# Side-chain choices in a minibinder for a plasmid stabilization protein

The starting design was a helical minibinder of 93 residues, modelled against a plasmid stabilization protein from Candidatus Yanofskybacteria. Its third helix lay across the target's strands and supplied most of the interface, with support from its first helix.

Target sequence, possibly one domain of the protein: MNWSVIITEKAKKSLRRIPRSDYNIISNIIDKLKLNPFLSSVQKLKADTDTWRLRTGNYRIFLKLFPNEKVVFVLNVKRRTATTY

Starting binder: EEEEEEEEEELEEFRREFAQAMRVFRRAARRLEGSRRLSRRDRRRLRRLQRRMARLARRVREDGDSLSRSERREILEEAYEVLFELLMLRRRQ

Backbone model:
């Protein structure tokens, strides 16, 4: 029933570099992926590769889904570029 | 100033993460082995992935709680790499 969420070492490295409050928010979202990886904030990047992007605050979380195995890889977490005018 | 509690939590998390990777790997590998459509090249790849994962499992079994933080990270990194490669191989079938 539940999906296995695997956080790659690359993604963990990125997560260790962010502020604790942001980490807690992202961690809660990752826990929700265990129940349903198709959250409303998740958008498919490419139709034929099951590569997805999740947006939360100043971050983008890149996912790879393997539905037959019910596995989600968190491939990377990137900070969005700040916009200055 | 690091708490012994924090190290115990990290060790428990490592055990859970590695066990999870192993369960997913074994299930996917069994399904792939049952496929009669694997090429000779892909069958060799599967065997290499299985050997790599078995080697990691032996390290975890034999070294257990004596694995350092860096050794645990190294093991998980390789285990996830091996698992990812297996799942990608299966997808291409």

At the center, binder Leu83, Phe84 and Leu87 met a hydrophobic patch formed by target Phe66, Val71 and Phe73. Binder Val24 also touched Val71, while binder Tyr80 rested on target Ile6 and Thr8. Around them, binder Glu17, Arg90 and Arg91 formed salt bridges with target Lys12, Glu69 and Asp50, respectively.

All structures and outcomes described here are computed predictions, untested by experiment. Each variant was made from the running best and compared with it, and its mutations were kept only if it improved on that design.

## The hydrophobic center

L87I gave a far poorer predicted binder. Binder Leu87 had nestled among target Phe66, Glu69, Val71 and Phe73, but with isoleucine the binder could not be placed reliably. The two side chains are equal in size, so shape probably mattered: isoleucine branches closer to the backbone and is less suited to a helix.

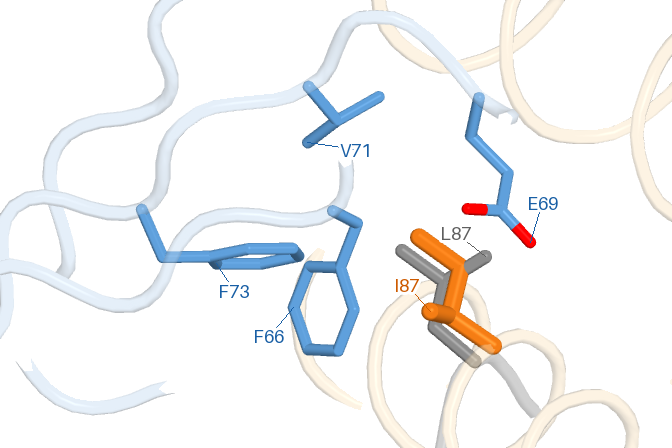
L87I is shown with the old side chain in gray, the new one in orange and target Phe66, Glu69, Val71 and Phe73 in blue. Only one of the repeated predictions is pictured each time, with dashes for its possible hydrogen bonds; the description keeps to bonds found in a majority of the models.

L76Y/L87V was also a far poorer predicted binder, with no dependable binding arrangement. Binder Leu76 had only grazed target Glu9 and Lys12. Valine at 87 shares isoleucine's early branching and is shorter, which may have spoiled the central packing, although the tyrosine could also have contributed.

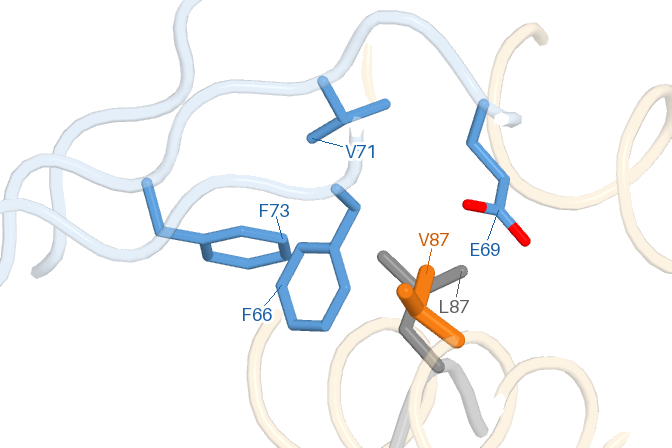
L87V is shown beside target Phe66, Glu69, Val71 and Phe73.

F84I produced a better predicted binder and became the running best. Binder Ile84 kept the phenylalanine's contacts with target Lys64 and Phe73 but gave up Phe66, while binder Leu76 settled against target Glu9. The smaller side chain may have let the helix seat more comfortably.

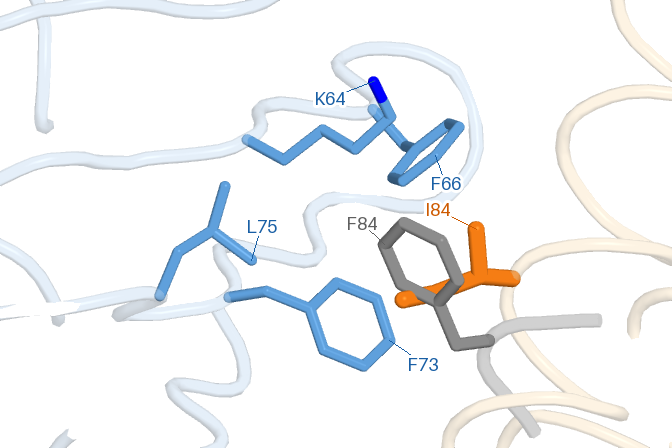
F84I is shown with target Lys64, Phe66, Phe73 and Leu75.

## The charged rim and its neighbors

With R73E/M88E, the design became a better predicted binder again, and both mutations were carried forward alongside F84I. Binder Glu88 preserved methionine's contact with target Phe66 and added a salt bridge to target Lys64. Binder Arg73 had leaned on target Glu9, so glutamate there brought like charges together. The new bridge seemed the likelier source of the gain, but neither mutation was tried alone.

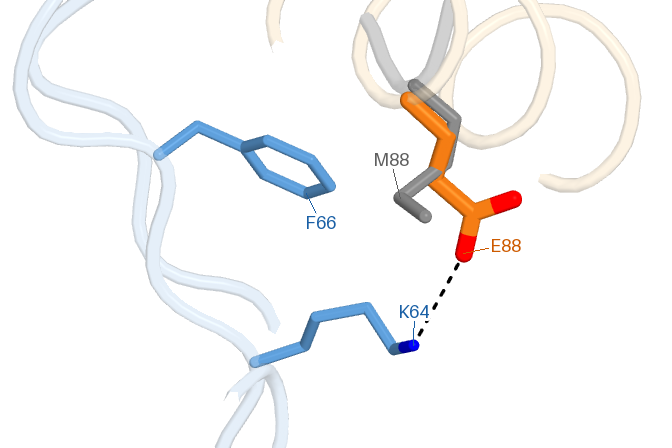
M88E is shown beside target Lys64 and Phe66.

L83V/R90H yielded a poorer predicted binder. Binder Val83 still touched target Phe73, but binder Leu87 lost its contact with that ring. At binder position 90, the salt bridge to target Glu69 gave way to a hydrogen bond. Either change could have been costly.

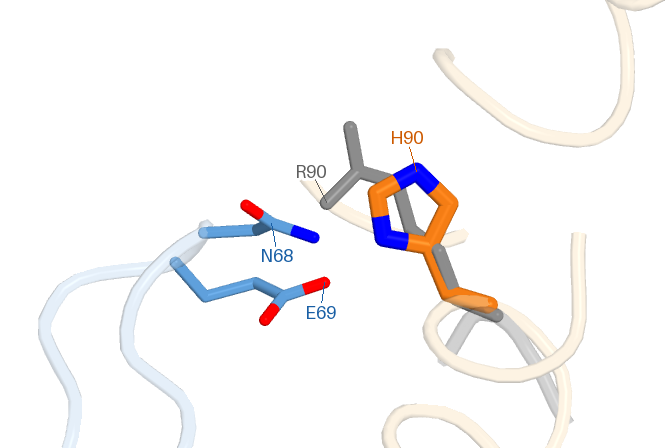
R90H is shown with target Asn68 and Glu69.

R91Q left predicted binding about the same and was not kept. Binder Arg91 had touched target Phe66, paired with Asp50 and hydrogen-bonded to the backbone of Leu65, whereas glutamine only skimmed this region. Those interactions apparently added little overall, as can happen where water competes for polar groups.

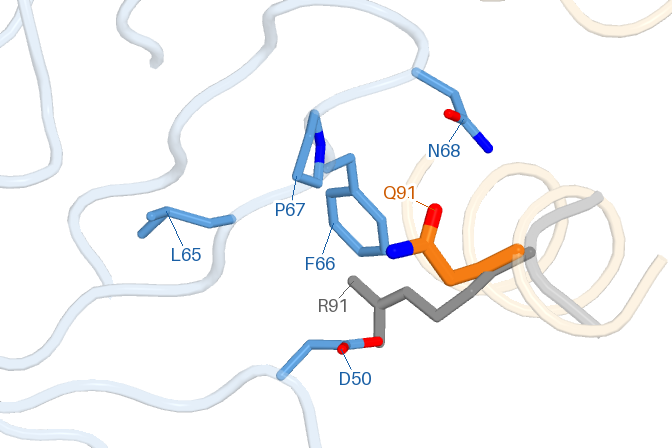
R91Q is shown near target Asp50, Leu65, Phe66, Pro67 and Asn68.

R90H on its own made a poorer predicted binder. The histidine lay against target Glu69 and hydrogen-bonded to it, but the salt bridge was gone. Histidine is shorter than arginine and mostly uncharged at neutral pH, suggesting that this site favored a positive charge with a long reach.

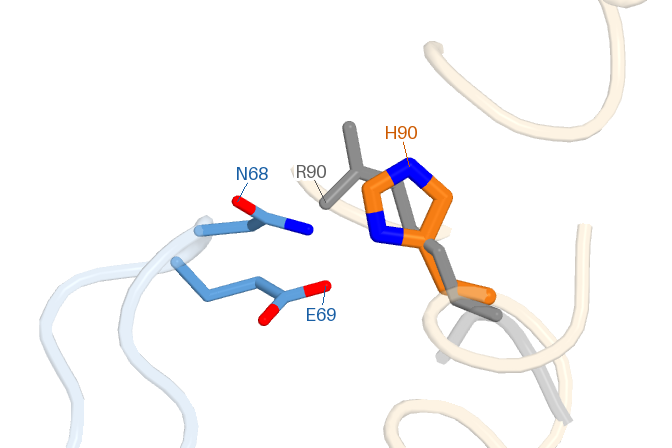
R90H is shown next to target Asn68 and Glu69.

## Across the target's strands

The V24S/L83F variant was a far poorer predicted binder, and no convincing complex emerged. Binder Val24 had covered target Val71, and binder Leu83 had met target Phe73. Serine may have removed useful nonpolar surface, or phenylalanine may have crowded the center; the pair could not distinguish these possibilities.

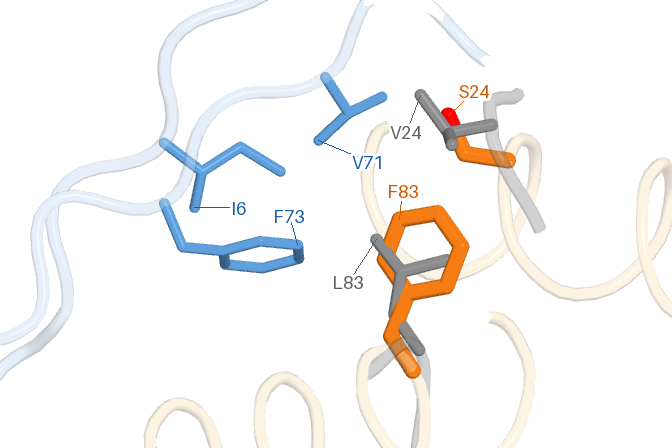
V24S and L83F are shown with target Ile6, Val71 and Phe73.

Y80E/L87V likewise gave a much poorer predicted binder. In the running best, binder Tyr80 spanned target Ile6, Thr8 and Phe73. Glutamate kept Thr8 and hydrogen-bonded to the backbone of target Glu9, but sat near that residue's negative charge. Binder Val87 touched target Lys64 and Phe66, losing Glu69 and Phe73, and binder Glu88 lost its salt bridge and packing. The damage thus appeared to extend beyond the mutated sites.

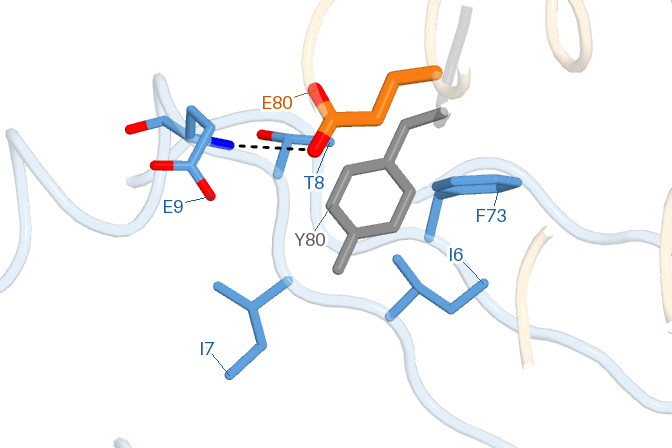
Y80E is shown with target Ile6, Ile7, Thr8, Glu9 and Phe73.

## The flanks and their links to the center

E17M/R91K resulted in a poorer predicted binder. Binder Met17 lay against target Lys12 without the former salt bridge. Binder Lys91 still paired with target Asp50 but no longer reached Leu65 or Phe66. A new hydrogen bond from binder Gln20 to the backbone of target Val5 evidently did not compensate. Since glutamine had been tolerated at 91, losing Glu17 was a plausible, though unproven, cause.

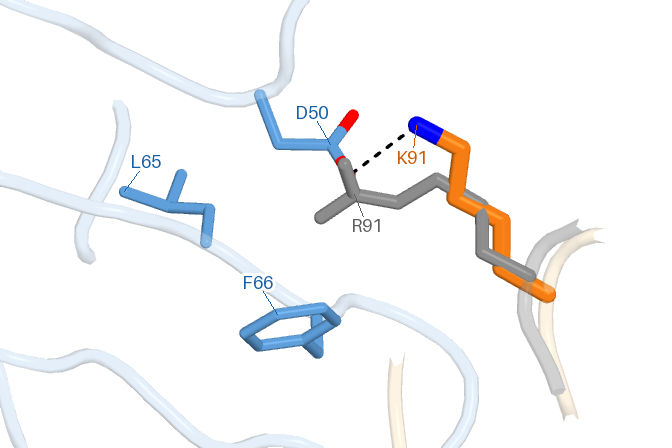
R91K is shown beside target Asp50, Leu65 and Phe66.

Combining mutations as L76Y/L83H made a far poorer predicted binder, whose position on the target was uncertain. The binder's leucines had rested on target Glu9 and Phe73, respectively. A polar histidine may have suited the hydrophobic center badly, but the bulkier tyrosine could not be ruled out.

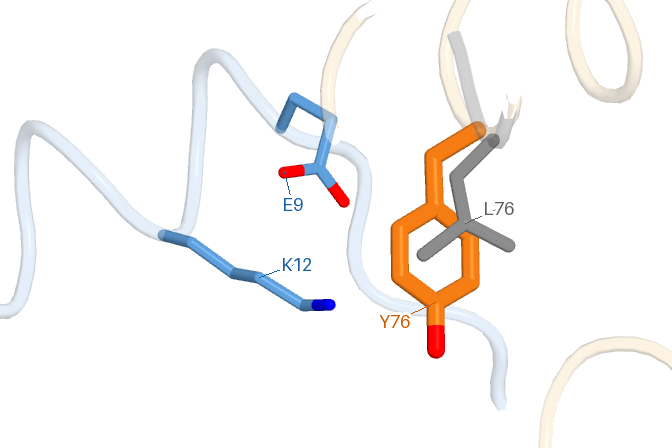
L76Y is shown near target Glu9 and Lys12, with the variant laid onto the earlier design's pose.

R91Y was a poorer predicted binder. Tyrosine touched target Asp50 but lacked arginine's salt bridge, backbone hydrogen bond and contact with target Phe66. Glutamine had given up much the same interactions without penalty, so these losses alone did not explain the result. The rigid ring may have been harder to accommodate.

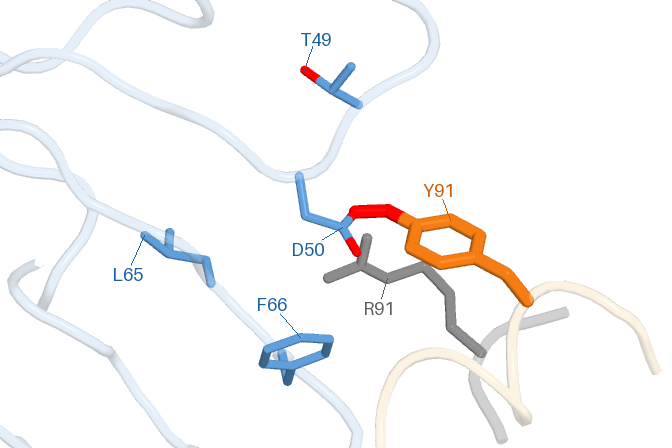
R91Y is shown with target Thr49, Asp50, Leu65 and Phe66.

R90K/R91N gave a comparable predicted binder, and the running best stood. Binder Lys90 maintained the salt bridge to target Glu69, while binder Asn91 only brushed target Asp50 and Asn68. This supported the inference that charge mattered more at 90 than at 91.

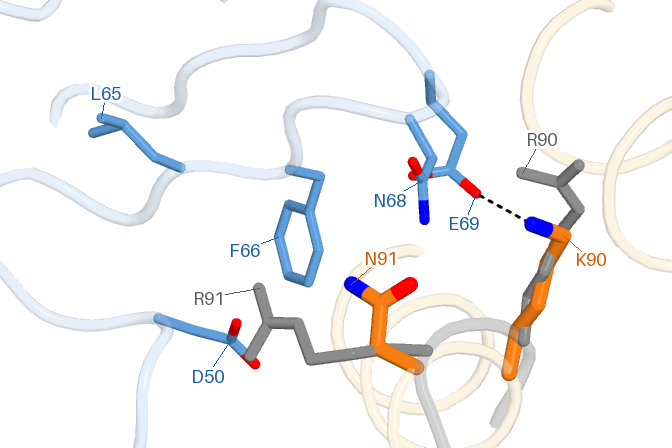
R90K and R91N are shown with target Asp50, Leu65, Phe66, Asn68 and Glu69.

## The aromatic and aliphatic contacts

Q20M/Y80L led to a poorer predicted binder. Binder Met20 made firmer contact with target Ile6 than glutamine had, but binder Leu80 reached only Ile6, leaving target Thr8 and Phe73. Tyrosine's broad ring probably covered this surface better, although its replacement was never tried alone.

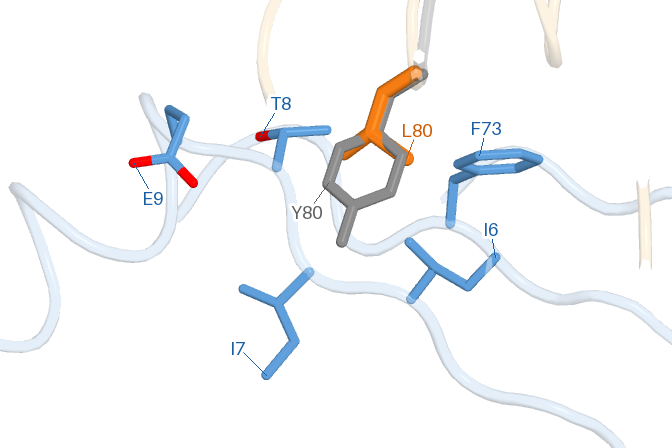
Y80L is shown beside target Ile6, Ile7, Thr8, Glu9 and Phe73.

The E17K/L87F variant was also a poorer predicted binder. Binder Phe87 kept leucine's partners and added target Val71, but binder Val24 lost that same residue, hinting at crowding. Binder Lys17 paired with target Glu9 while facing the like charge of its former partner, Lys12. Binder Glu13 and Glu73 gained salt bridges to target Lys12 and Lys13, respectively, and binder Glu77 hydrogen-bonded to the backbone of target Glu9. Added contacts did not guarantee a better fit.

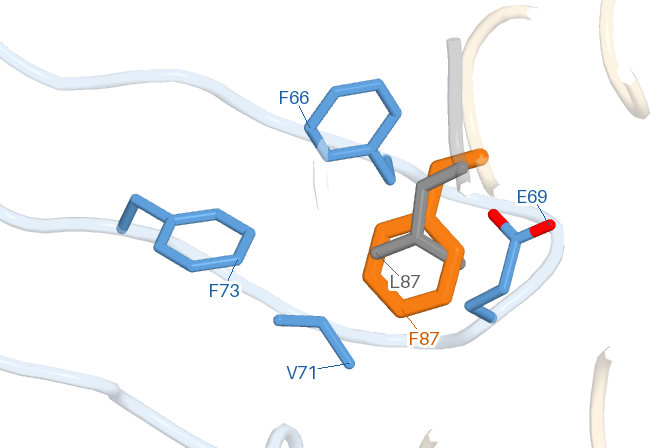
L87F is shown among target Phe66, Glu69, Val71 and Phe73.

L87K/R91Q produced a far poorer predicted binder that found no reliable seat on the target. Because R91Q alone had changed little, the lysine was the likely cause. It replaced a leucine lying against target Phe66 and Phe73, where burying a charge would be expected to be costly.

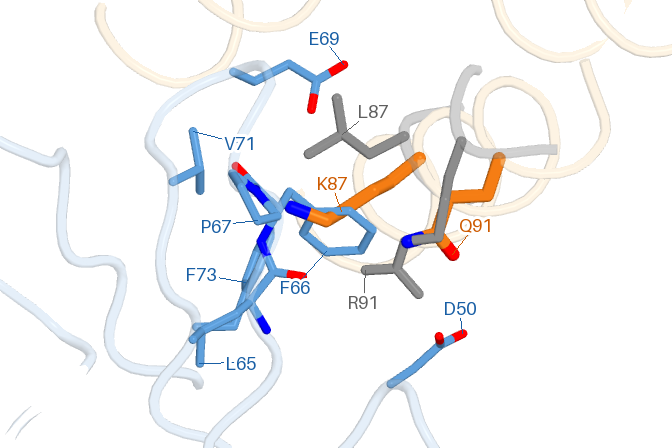
L87K and R91Q are shown near target Asp50, Phe66, Glu69, Val71 and Phe73, with the variant laid onto the earlier design's pose.

## The edges of the hydrophobic patch

V24I/R90K made a better predicted binder and became the running best. Binder Ile24 kept the contact with target Val71, and binder Lys90 both lay against target Glu69 and paired with its charge, as arginine had. Elsewhere, binder Glu73 gained a salt bridge to target Arg16. Isoleucine's extra carbon may have filled the space beside Val71 more fully. The earlier neutral result with R90K/R91N fitted that reading without establishing it.

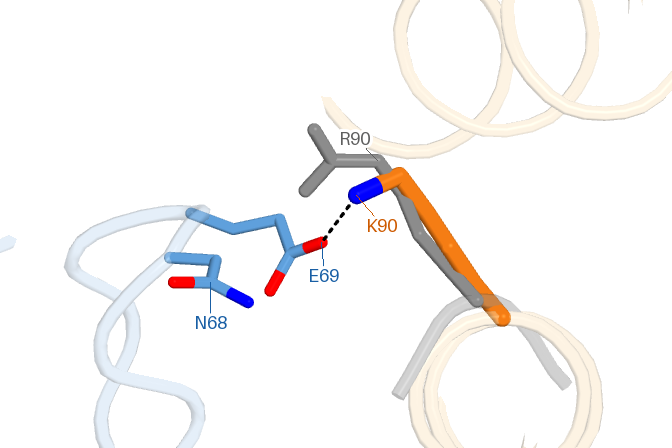
R90K is shown with target Asn68 and Glu69.

E77M was neither a better nor a poorer predicted binder and was not retained. Methionine settled against target Glu9, which binder Glu77 had scarcely reached, but the bridge between binder Glu73 and target Arg16 disappeared. The gain and loss may have offset each other.

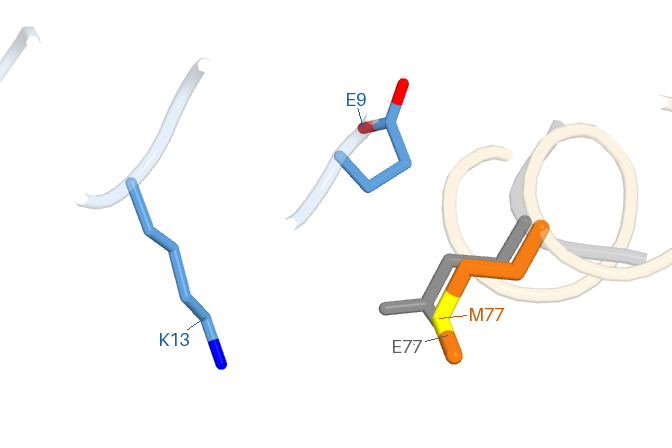
E77M is shown beside target Glu9 and Lys13.

## The whole interface

The overall best design carried V24I/R73E/F84I/M88E/R90K. It was a far better predicted binder than the starting design, and its interface was modelled with confidence.

Final binder: EEEEEEEEEELEEFRREFAQAMRIFRRAARRLEGSRRLSRRDRRRLRRLQRRMARLARRVREDGDSLSRSEREEILEEAYEVLIELLELKRRQ

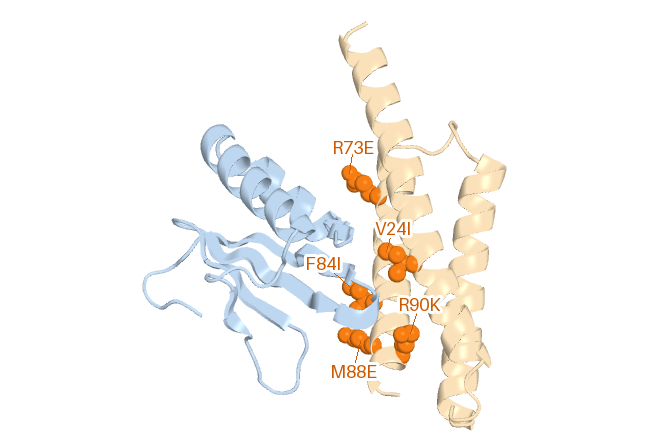
The final complex is shown with the target in pale blue, the binder in pale orange and side chains that differ from the start as orange spheres.

The predictions favored an aliphatic center of binder Leu83, Ile84 and Leu87 against the patch around target Phe66 and Phe73. Beside it, they favored binder Ile24 on target Val71 and the broad ring of binder Tyr80 over target Ile6 and Thr8. The evidence was most direct at 84 and 87, since positions 24, 80 and 83 changed only alongside other mutations.

Around that center, the predictions favored complementary charges: binder Glu88 for target Lys64, lysine or arginine at binder position 90 for target Glu69, and probably binder Glu17 for target Lys12. Binder position 91 tolerated glutamine or asparagine. The choices to avoid in the binder were histidine at 90, tyrosine at 91 and, above all, replacing Leu87, since every variant with a beta-branched, aromatic or charged side chain there was a poorer predicted binder.